Mutating a minibinder against a LysR family regulator

A phenylalanine projects from a target helix into the binding site, surrounded by side chains from two binder helices. The target is a LysR family transcriptional regulator from Tissierellia, possibly a single domain of it, and the binder is a 78-residue minibinder. All structures and binding effects here come from computation, and none is measured.

Target sequence: MLKIPKNVNIKITLYNNDYSFGNGICKLLLLIDEYKSINRACKEMRMAYSKAFKMINRAEADLNCTLLVGRIGGKGGGGSTLTPEARELIEIYQKLNIRTKEFVEKEIEELKNK

Starting binder: MRPITKEDEREIRPIFEAMARRVFVDGVDITPYSLEKYLAKLSRKTGVLQKDLKDFFEKVLAQVEEEVEREQAEERNQ

In silico complex, binder last:
Amino acid sequence: MLKIPKNVNIKITLYNNDYSFGNGICKLLLLIDEYKSINRACKEMRMAYSKAFKMINRAEADLNCTLLVGRIGGKGGGGSTLTPEARELIEIYQKLNIRTKEFVEKEIEELKNK
Amino acid sequence: MRPITKEDEREIRPIFEAMARRVFVDGVDITPYSLEKYLAKLSRKTGVLQKDLKDFFEKVLAQVEEEVEREQAEERNQ
């Protein structure tokens, strides 16, 4: 009398040598892009700035590319902007999450009917 | 270039603390990108491995973040 749960959660991490790019950093980068500020993004996520800094640093090192750069000047102590590489990576990551979840949901329905 | 020593850390810590306090008190962002540029120059000047300087900065950043949070919490309670 097993009832398989209706929902599934899937965690995807993209990496070369270490776990470097998952849901946390993706959300962080999107918020940084919205606010143009690491400080503000961290407050929204209730994440320590030092943790955010380490996450970005580790991801950039593992991926061997720059994801975030600072802007010179501006009021409020300068801004932070995403690189084109970061935007592309975010887009790929989001598509992977959607497609993978859809695939797994289909598989679960098939297994239920057997 | 050479591994960082405790003497190096003692000399560099005040500089890194000031940088970190600008982040948490003044709201100035420091990105890994901008830090790398600064650390490359510091590495050349001191002869210390840039990776070790970066690891040390990350430690100081976390330490200062905790200090500033405590200071601000104490101010709110006074």
């Amino acid at each position: 009398m097993l009832k398989i749960p209706k929902n599934v959660n899937i965690k995807i991490t993209l990496y070369n040598n270490d776990y470097s790019f998952g849901n946390g950093i993706c959300k962080l980068l999107l918020l940084i892009d919205e606010y143009k500020s690491i400080n503000r993004a961290c407050k929204e996520m209730r994440m320590a700035y030092s943790k955010a800094f380490k996450m970005i640093n580790r991801a950039e090192a593992d991926l061997n590319c720059t994801l975030l750069v600072g802007r010179i000047g501006g009021k409020g102590g300068g801004g932070s902007t995403l690189t084109p590489e970061a935007r592309e990576l975010i887009e790929i990551y989001q598509k992977l999450n959607i497609r993978t979840k859809e695939f797994v949901e289909k598989e679960i329905e098939e297994l239920k009917n057997k | 270039m050479r591994p960082i020593t405790k003497e190096d850390e003692r000399e560099i810590r005040p500089i890194f603390e000031a940088m970190a306090r600008r982040v948490f008190v003044d709201g100035v962002d420091i990105t890994p990108y901008s830090l790398e540029k600064y650390l490359a120059k510091l590495s050349r000047k001191t002869g210390v491995l840039q990776k070790d300087l970066k690891d040390f900065f990350e430690k100081v950043l976390a330490q200062v973040e905790e200090e500033v949070e405590r200071e601000q919490a104490e101010e709110r309670n006074q």

That phenylalanine is target F53, met by binder P32 and L35 on helix 2 and F57, E58 and L61 on helix 3. Nearby, target Y49 lies against binder V23 and F24 on helix 1, as well as L61 and E65. The binder loop between helices 1 and 2 runs past target S37, I38 and N39. Each mutant is built on and compared with the incumbent, the best design so far, initially the starting binder.

1. If D29Q/E58Q is introduced, predicted binding stays about the same. Binder D29, in the loop, hydrogen-bonds to the backbone of target I38 and N39 and to the N39 and S80 side chains. Glutamine gives up target N39 but keeps I38 and S80 and adds backbone bonds to K36 and G73, which may compensate. Binder Q58 still rests on target F53 but loses the hydrogen bond to N57. The incumbent stays.

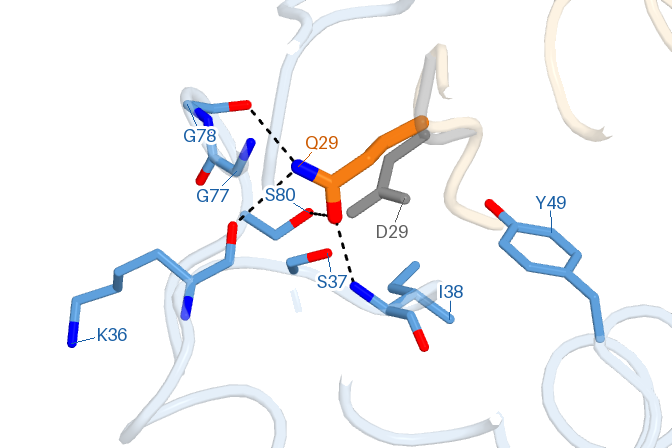
Binder D29Q, with the old side chain gray, the new one orange and target residues blue, including K36, S37, I38 and S80. Throughout, dashed lines are the polar contacts of just the one model drawn; the text follows the consensus of the predictions, so the two can differ.

2. The expected effect of D29W is that binding gets far weaker. The mutant cannot be placed reliably on the target, so its contacts are unknown. A bulky indole presumably cannot reproduce the hydrogen bonds that aspartate makes around target I38, N39 and S80. The mutation is dropped.

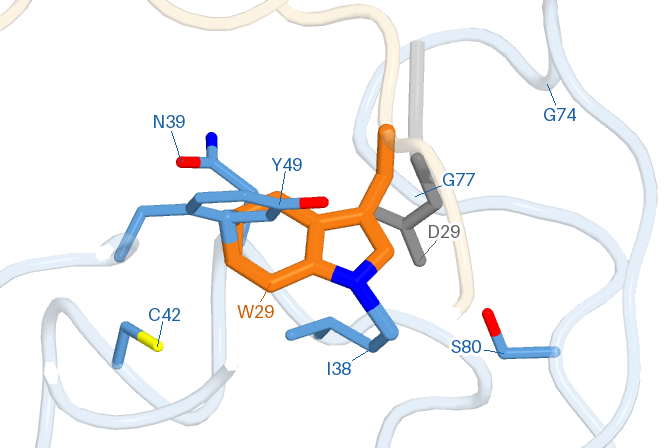
Binder D29W with target I38, N39, Y49 and S80.

3. D29I/E36N renders the binder far less potent in the prediction. Again the modelled complex is too uncertain to read. Binder E36, on helix 2, only grazes target N57 in the incumbent, so the likelier cause is isoleucine at 29, whose side chain cannot hydrogen-bond. The pair does not separate the two effects, and neither mutation is kept.

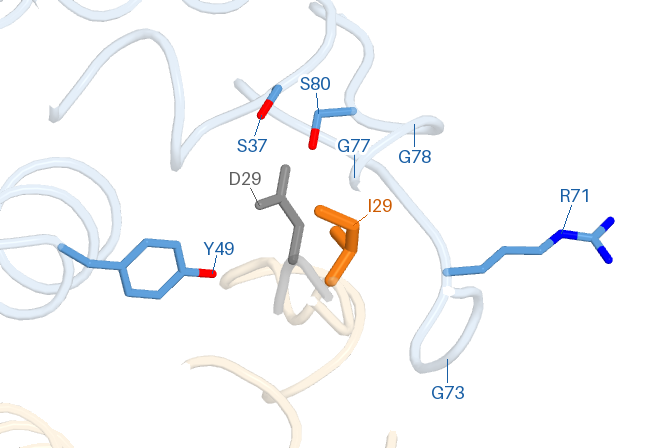
Binder D29I with target S37, Y49, G77 and S80.

4. E36R leaves the design a stronger predicted binder. Where glutamate hardly reaches target N57, arginine forms a salt bridge with target E60 and a hydrogen bond to T66. The gain may come from these contacts, from removing a negative charge near target E60, or from both. This mutant becomes the incumbent.

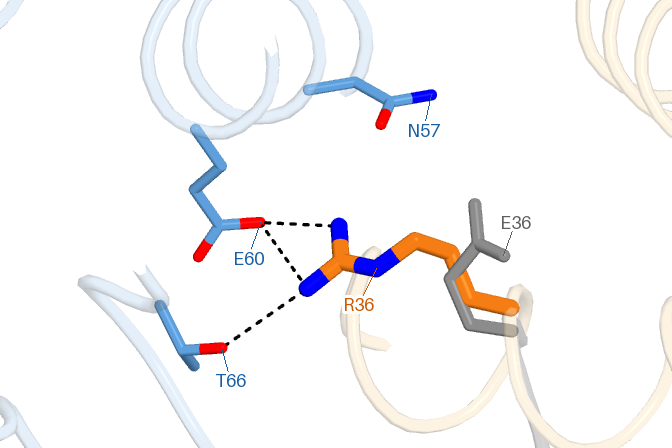
Binder E36R with target N57, E60 and T66.

5. The computed effect of V28Y on binding is roughly null. Binder V28, in the loop, only brushes target N39. Tyrosine lies against target G73 and K75 and bonds to N39 through its own backbone, but the added contact brings no clear benefit. The incumbent stays.

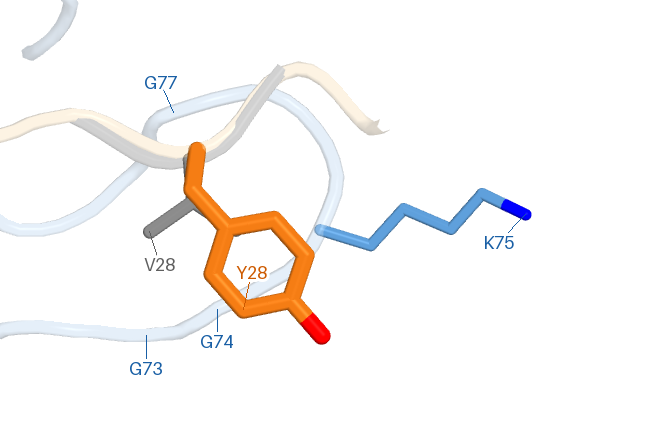
Binder V28Y with target G73, G74, K75 and G77.

6. If V28E is introduced, binding is expected to stay about the same. Glutamate makes the same backbone bond to target N39 and touches G73 and G74. With aromatic and acidic replacements faring alike, this side chain seems to matter little. V28 is retained.

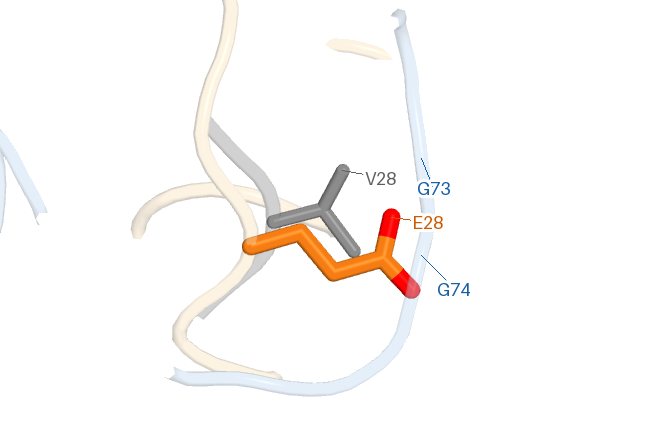
Binder V28E with target G73 and G74.

7. The predicted effect of P32K/E58I is much weaker binding. Binder P32, at the start of helix 2, nestles against target F53, I56 and N57, whereas lysine finds no lasting partner. Binder I58 touches target F53 and K54 but cannot hydrogen-bond to N57. Binder Y33 also leaves target T66 and V69, and binder D29 loses the target N39 backbone. This suggests a shift around the lost proline, though either mutation could contribute. Both are dropped.

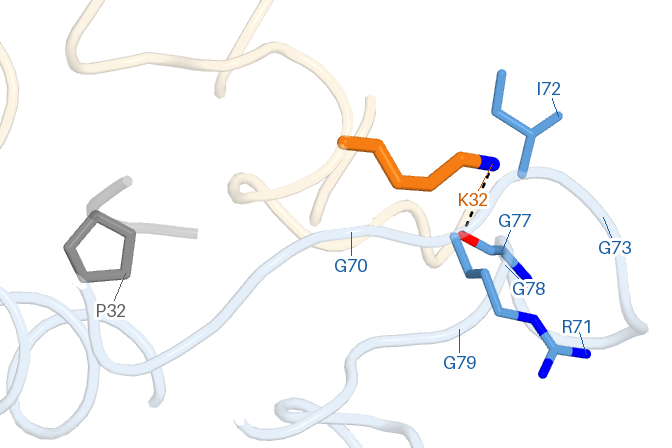
Binder P32K, with the old binder laid onto the new pose, near target G70, R71, I72 and G73.

8. G27Q/L35M is predicted to render the binder more potent. In the loop, binder G27 scarcely meets target N39, while Q27 makes a main-chain hydrogen bond with the backbone of target G77. Binder M35 covers target F53 as leucine does, and binder R36 moves its hydrogen bond from target T66 to N57. A better-seated loop or the flexibility of methionine against the ring could explain the gain. Both mutations enter the incumbent.

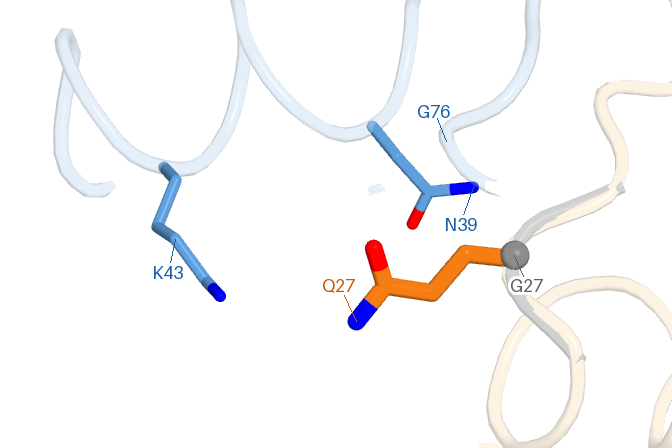
Binder G27Q with target N39, K43 and G76.

9. Y33V/R36N leaves a binder computed to be about equally good. On helix 2, valine keeps the tyrosine's contacts with target T66 and V69. Binder N36 still bonds to target N57 but has no salt bridge to E60. Unless V33 masks a loss, the benefit of E36R may therefore owe much to removing glutamate. The incumbent keeps Y33 and R36.

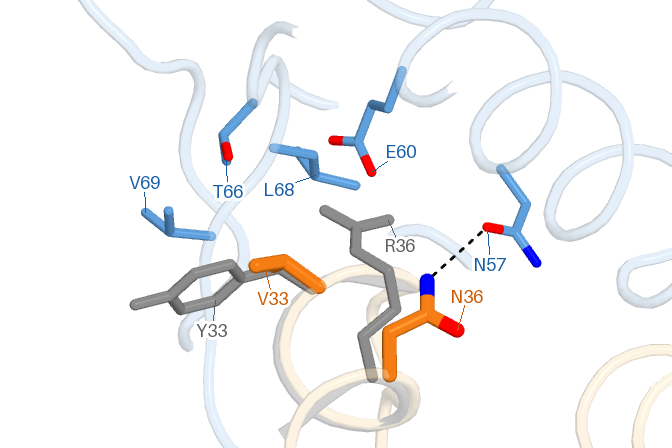
Binder Y33V/R36N with target N57, E60, T66 and V69.

10. For V28A, the modelled effect on binding is negligible. Valine only skims target N39, I72 and G73, while alanine touches G73 and bonds to N39 through its backbone. That bond needs no particular side chain, consistent with the tolerance of this position. The incumbent stays.

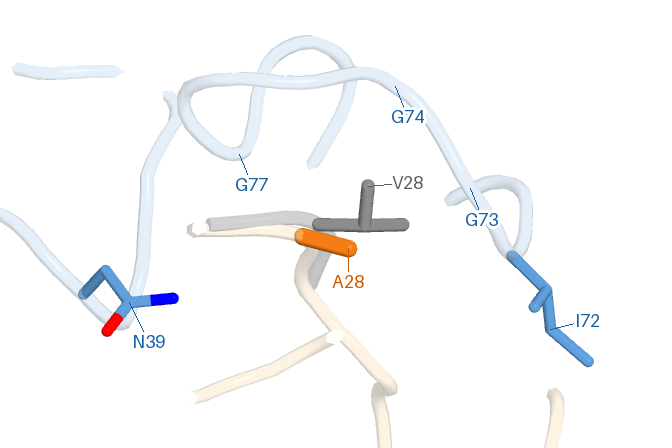
Binder V28A with target N39, I72 and G73.

11. If V23M is introduced, binding is predicted to weaken. Methionine keeps valine's backbone bond to target N39 and its packing against Y49, and also reaches F53. However, binder D29 loses the target N39 backbone, binder I30 loses its bond to target Y49, and binder E58 comes off target F53. The longer side chain appears to crowd its neighbours out of place. V23 is retained.

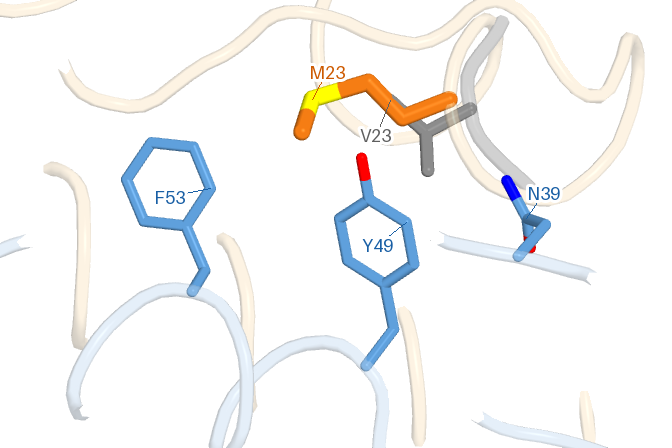
Binder V23M with target N39, Y49 and F53.

12. The expected effect of V28S/L61E is far weaker binding. Binder L61 spans target Y49, S50 and F53, and glutamate no longer contacts F53. Binder E58 also leaves that ring, and binder D29 loses a hydrogen bond to target N39. Binder S28 touches target G73. Given the tolerance at 28, the probable cause is a charge placed beside the aromatic rings. Neither mutation is kept.

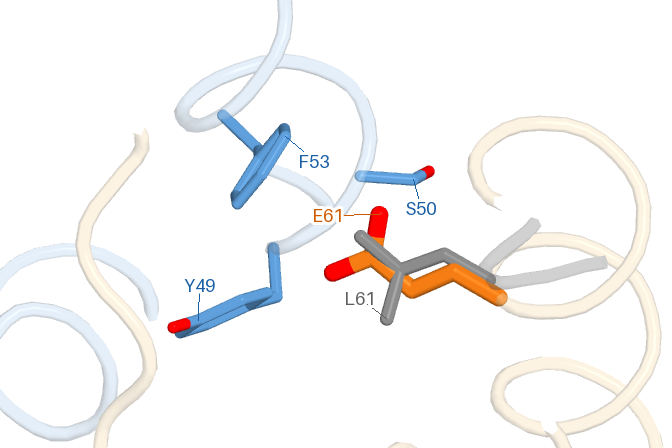
Binder L61E with target Y49, S50 and F53.

13. D29Y/Y33V renders the binder much less potent, as modelled. Binder V33 again holds target T66 and V69. Binder Y29 bonds to target N39 and finds new contacts with Y49 and the glycine-rich loop, but abandons S80 and the backbone of I38 and N39. Binder V23 also loses its bond to target N39. Position 29 is the likelier cause: new packing seems a poor substitute for the bonds to target I38 and S80 that aspartate and glutamine share. Both mutations are dropped.

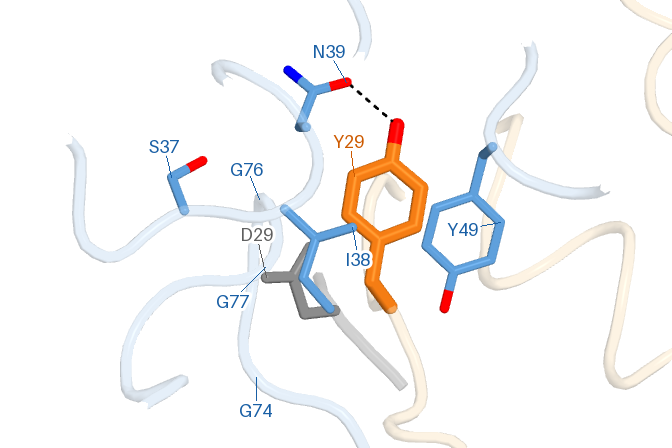
Binder D29Y with target I38, N39, Y49, G76 and G77.

14. K54M is predicted to leave the design a stronger binder. Binder K54, on helix 3, has only marginal contact with target N57 in the incumbent. Methionine settles against target F53 and N57, and binder E58 gains a salt bridge with target R58. An uncharged, flexible chain plausibly suits the aromatic surface better than lysine. This mutant becomes the incumbent.

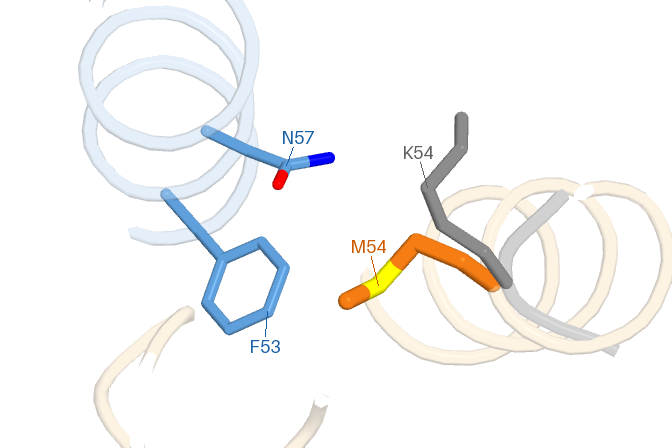
Binder K54M with target F53 and N57.

15. The computed effect of L61R on binding is strongly unfavorable. Arginine still touches target Y49 and F53 but loses S50. Binder F57 comes off target F53, binder M54 comes off target N57, and binder D29 loses a bond to target N39. Since mutants with either charge at 61 fare badly, the site probably needs a nonpolar side chain. L61 is retained.

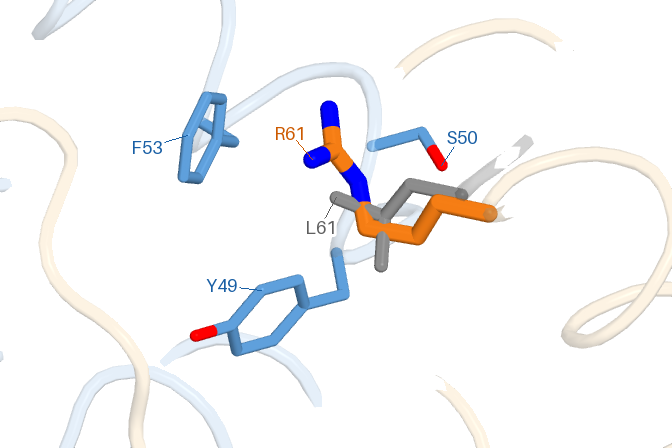
Binder L61R with target Y49, S50 and F53.

16. If Y33G is introduced, predicted binding hardly changes. Glycine gives up the packing against target T66 and V69 and only grazes E60. Those contacts apparently contribute little. The incumbent stays.

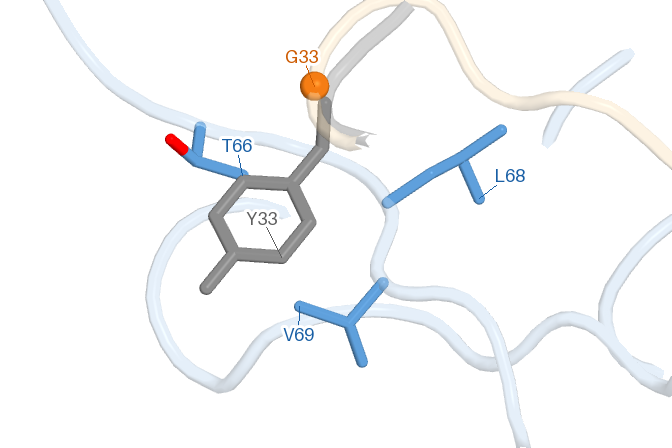
Binder Y33G with target T66, L68 and V69.

17. With Y33N, binding is expected to get neither stronger nor weaker. Asparagine keeps target T66 and loses V69, again suggesting that the aromatic ring is dispensable here. Y33 is retained.

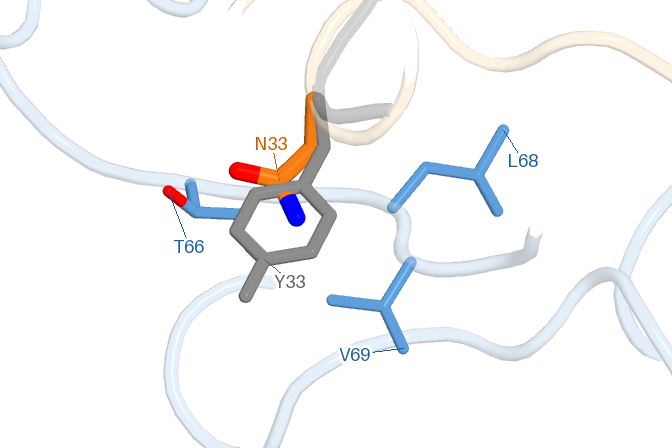
Binder Y33N with target T66, L68 and V69.

18. P32I is predicted to render the binder far less potent. Isoleucine keeps proline's contacts with target F53, I56 and N57 and adds E60. Binder M54 loses target N57, while binder T31 gains target V69. These small changes do not explain so large a drop. Proline's ring may set the backbone shape at the start of helix 2, which would also fit the lysine mutant. P32 is retained.

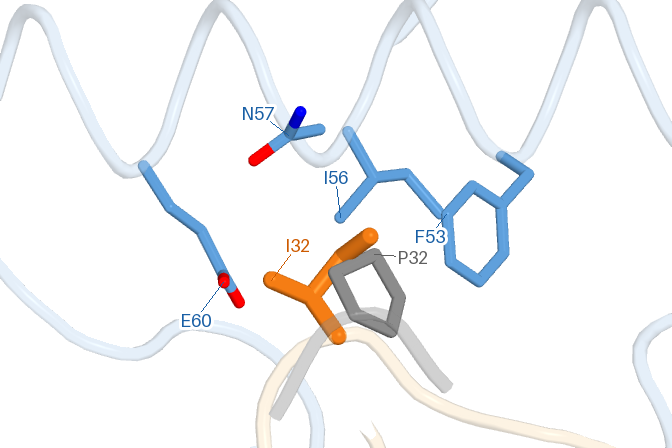
Binder P32I with target F53, I56, N57 and E60.

19. V28Y/T31V leaves a binder of about equal predicted strength. Binder Y28 again makes the backbone bond to target N39. Binder T31, in the loop, rests on target L68, and the similarly shaped valine extends this to V69 and G70 without evident benefit. The incumbent stays.

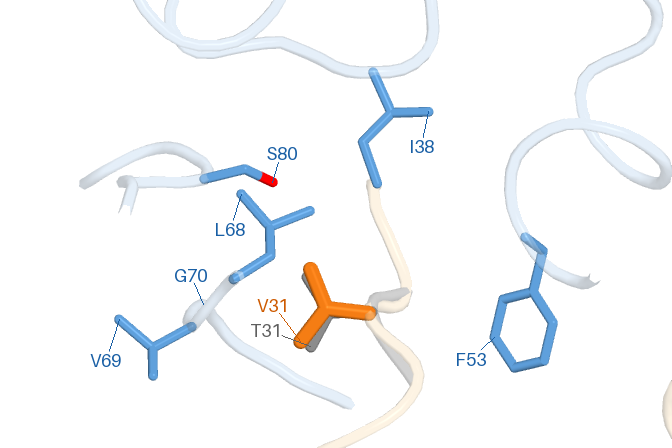
Binder T31V with target L68, V69 and G70.

The best design is mutant 14, which carries G27Q/L35M/E36R/K54M relative to the start. It is predicted to bind far better than the starting binder, and its interface is modelled with confidence.

Final binder: MRPITKEDEREIRPIFEAMARRVFVDQVDITPYSMRKYLAKLSRKTGVLQKDLMDFFEKVLAQVEEEVEREQAEERNQ

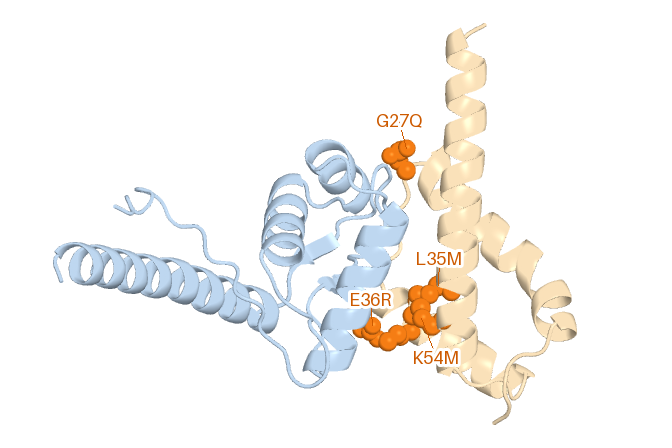
The whole final complex, with the target pale blue, the binder pale orange and the side chains that differ from the start as orange spheres.

The predictions favor a binder that covers target Y49 and F53 with well-fitted nonpolar side chains: V23, F24, P32, M35, M54, F57 and L61. Within this set, they prefer valine to methionine at 23, methionine to lysine at 54, proline at 32 and leucine at 61. Binder F24 and F57 are supported by their contacts alone, as is E65, which hydrogen-bonds to target S50 and the Y49 backbone. Binder Q27 and M35 are supported only as a pair.

Around this patch, the predictions favor a slim hydrogen-bonding side chain at binder 29, aspartate or possibly glutamine, reaching target S80 and the I38 backbone. At binder 36, near target E60, they favor arginine over glutamate, and asparagine may also serve. Binder 28 and 33 accept varied residues with little change. The changes to avoid are bulky or hydrophobic residues at 29, replacing proline at 32, a longer side chain at 23, and a charge of either sign at 61.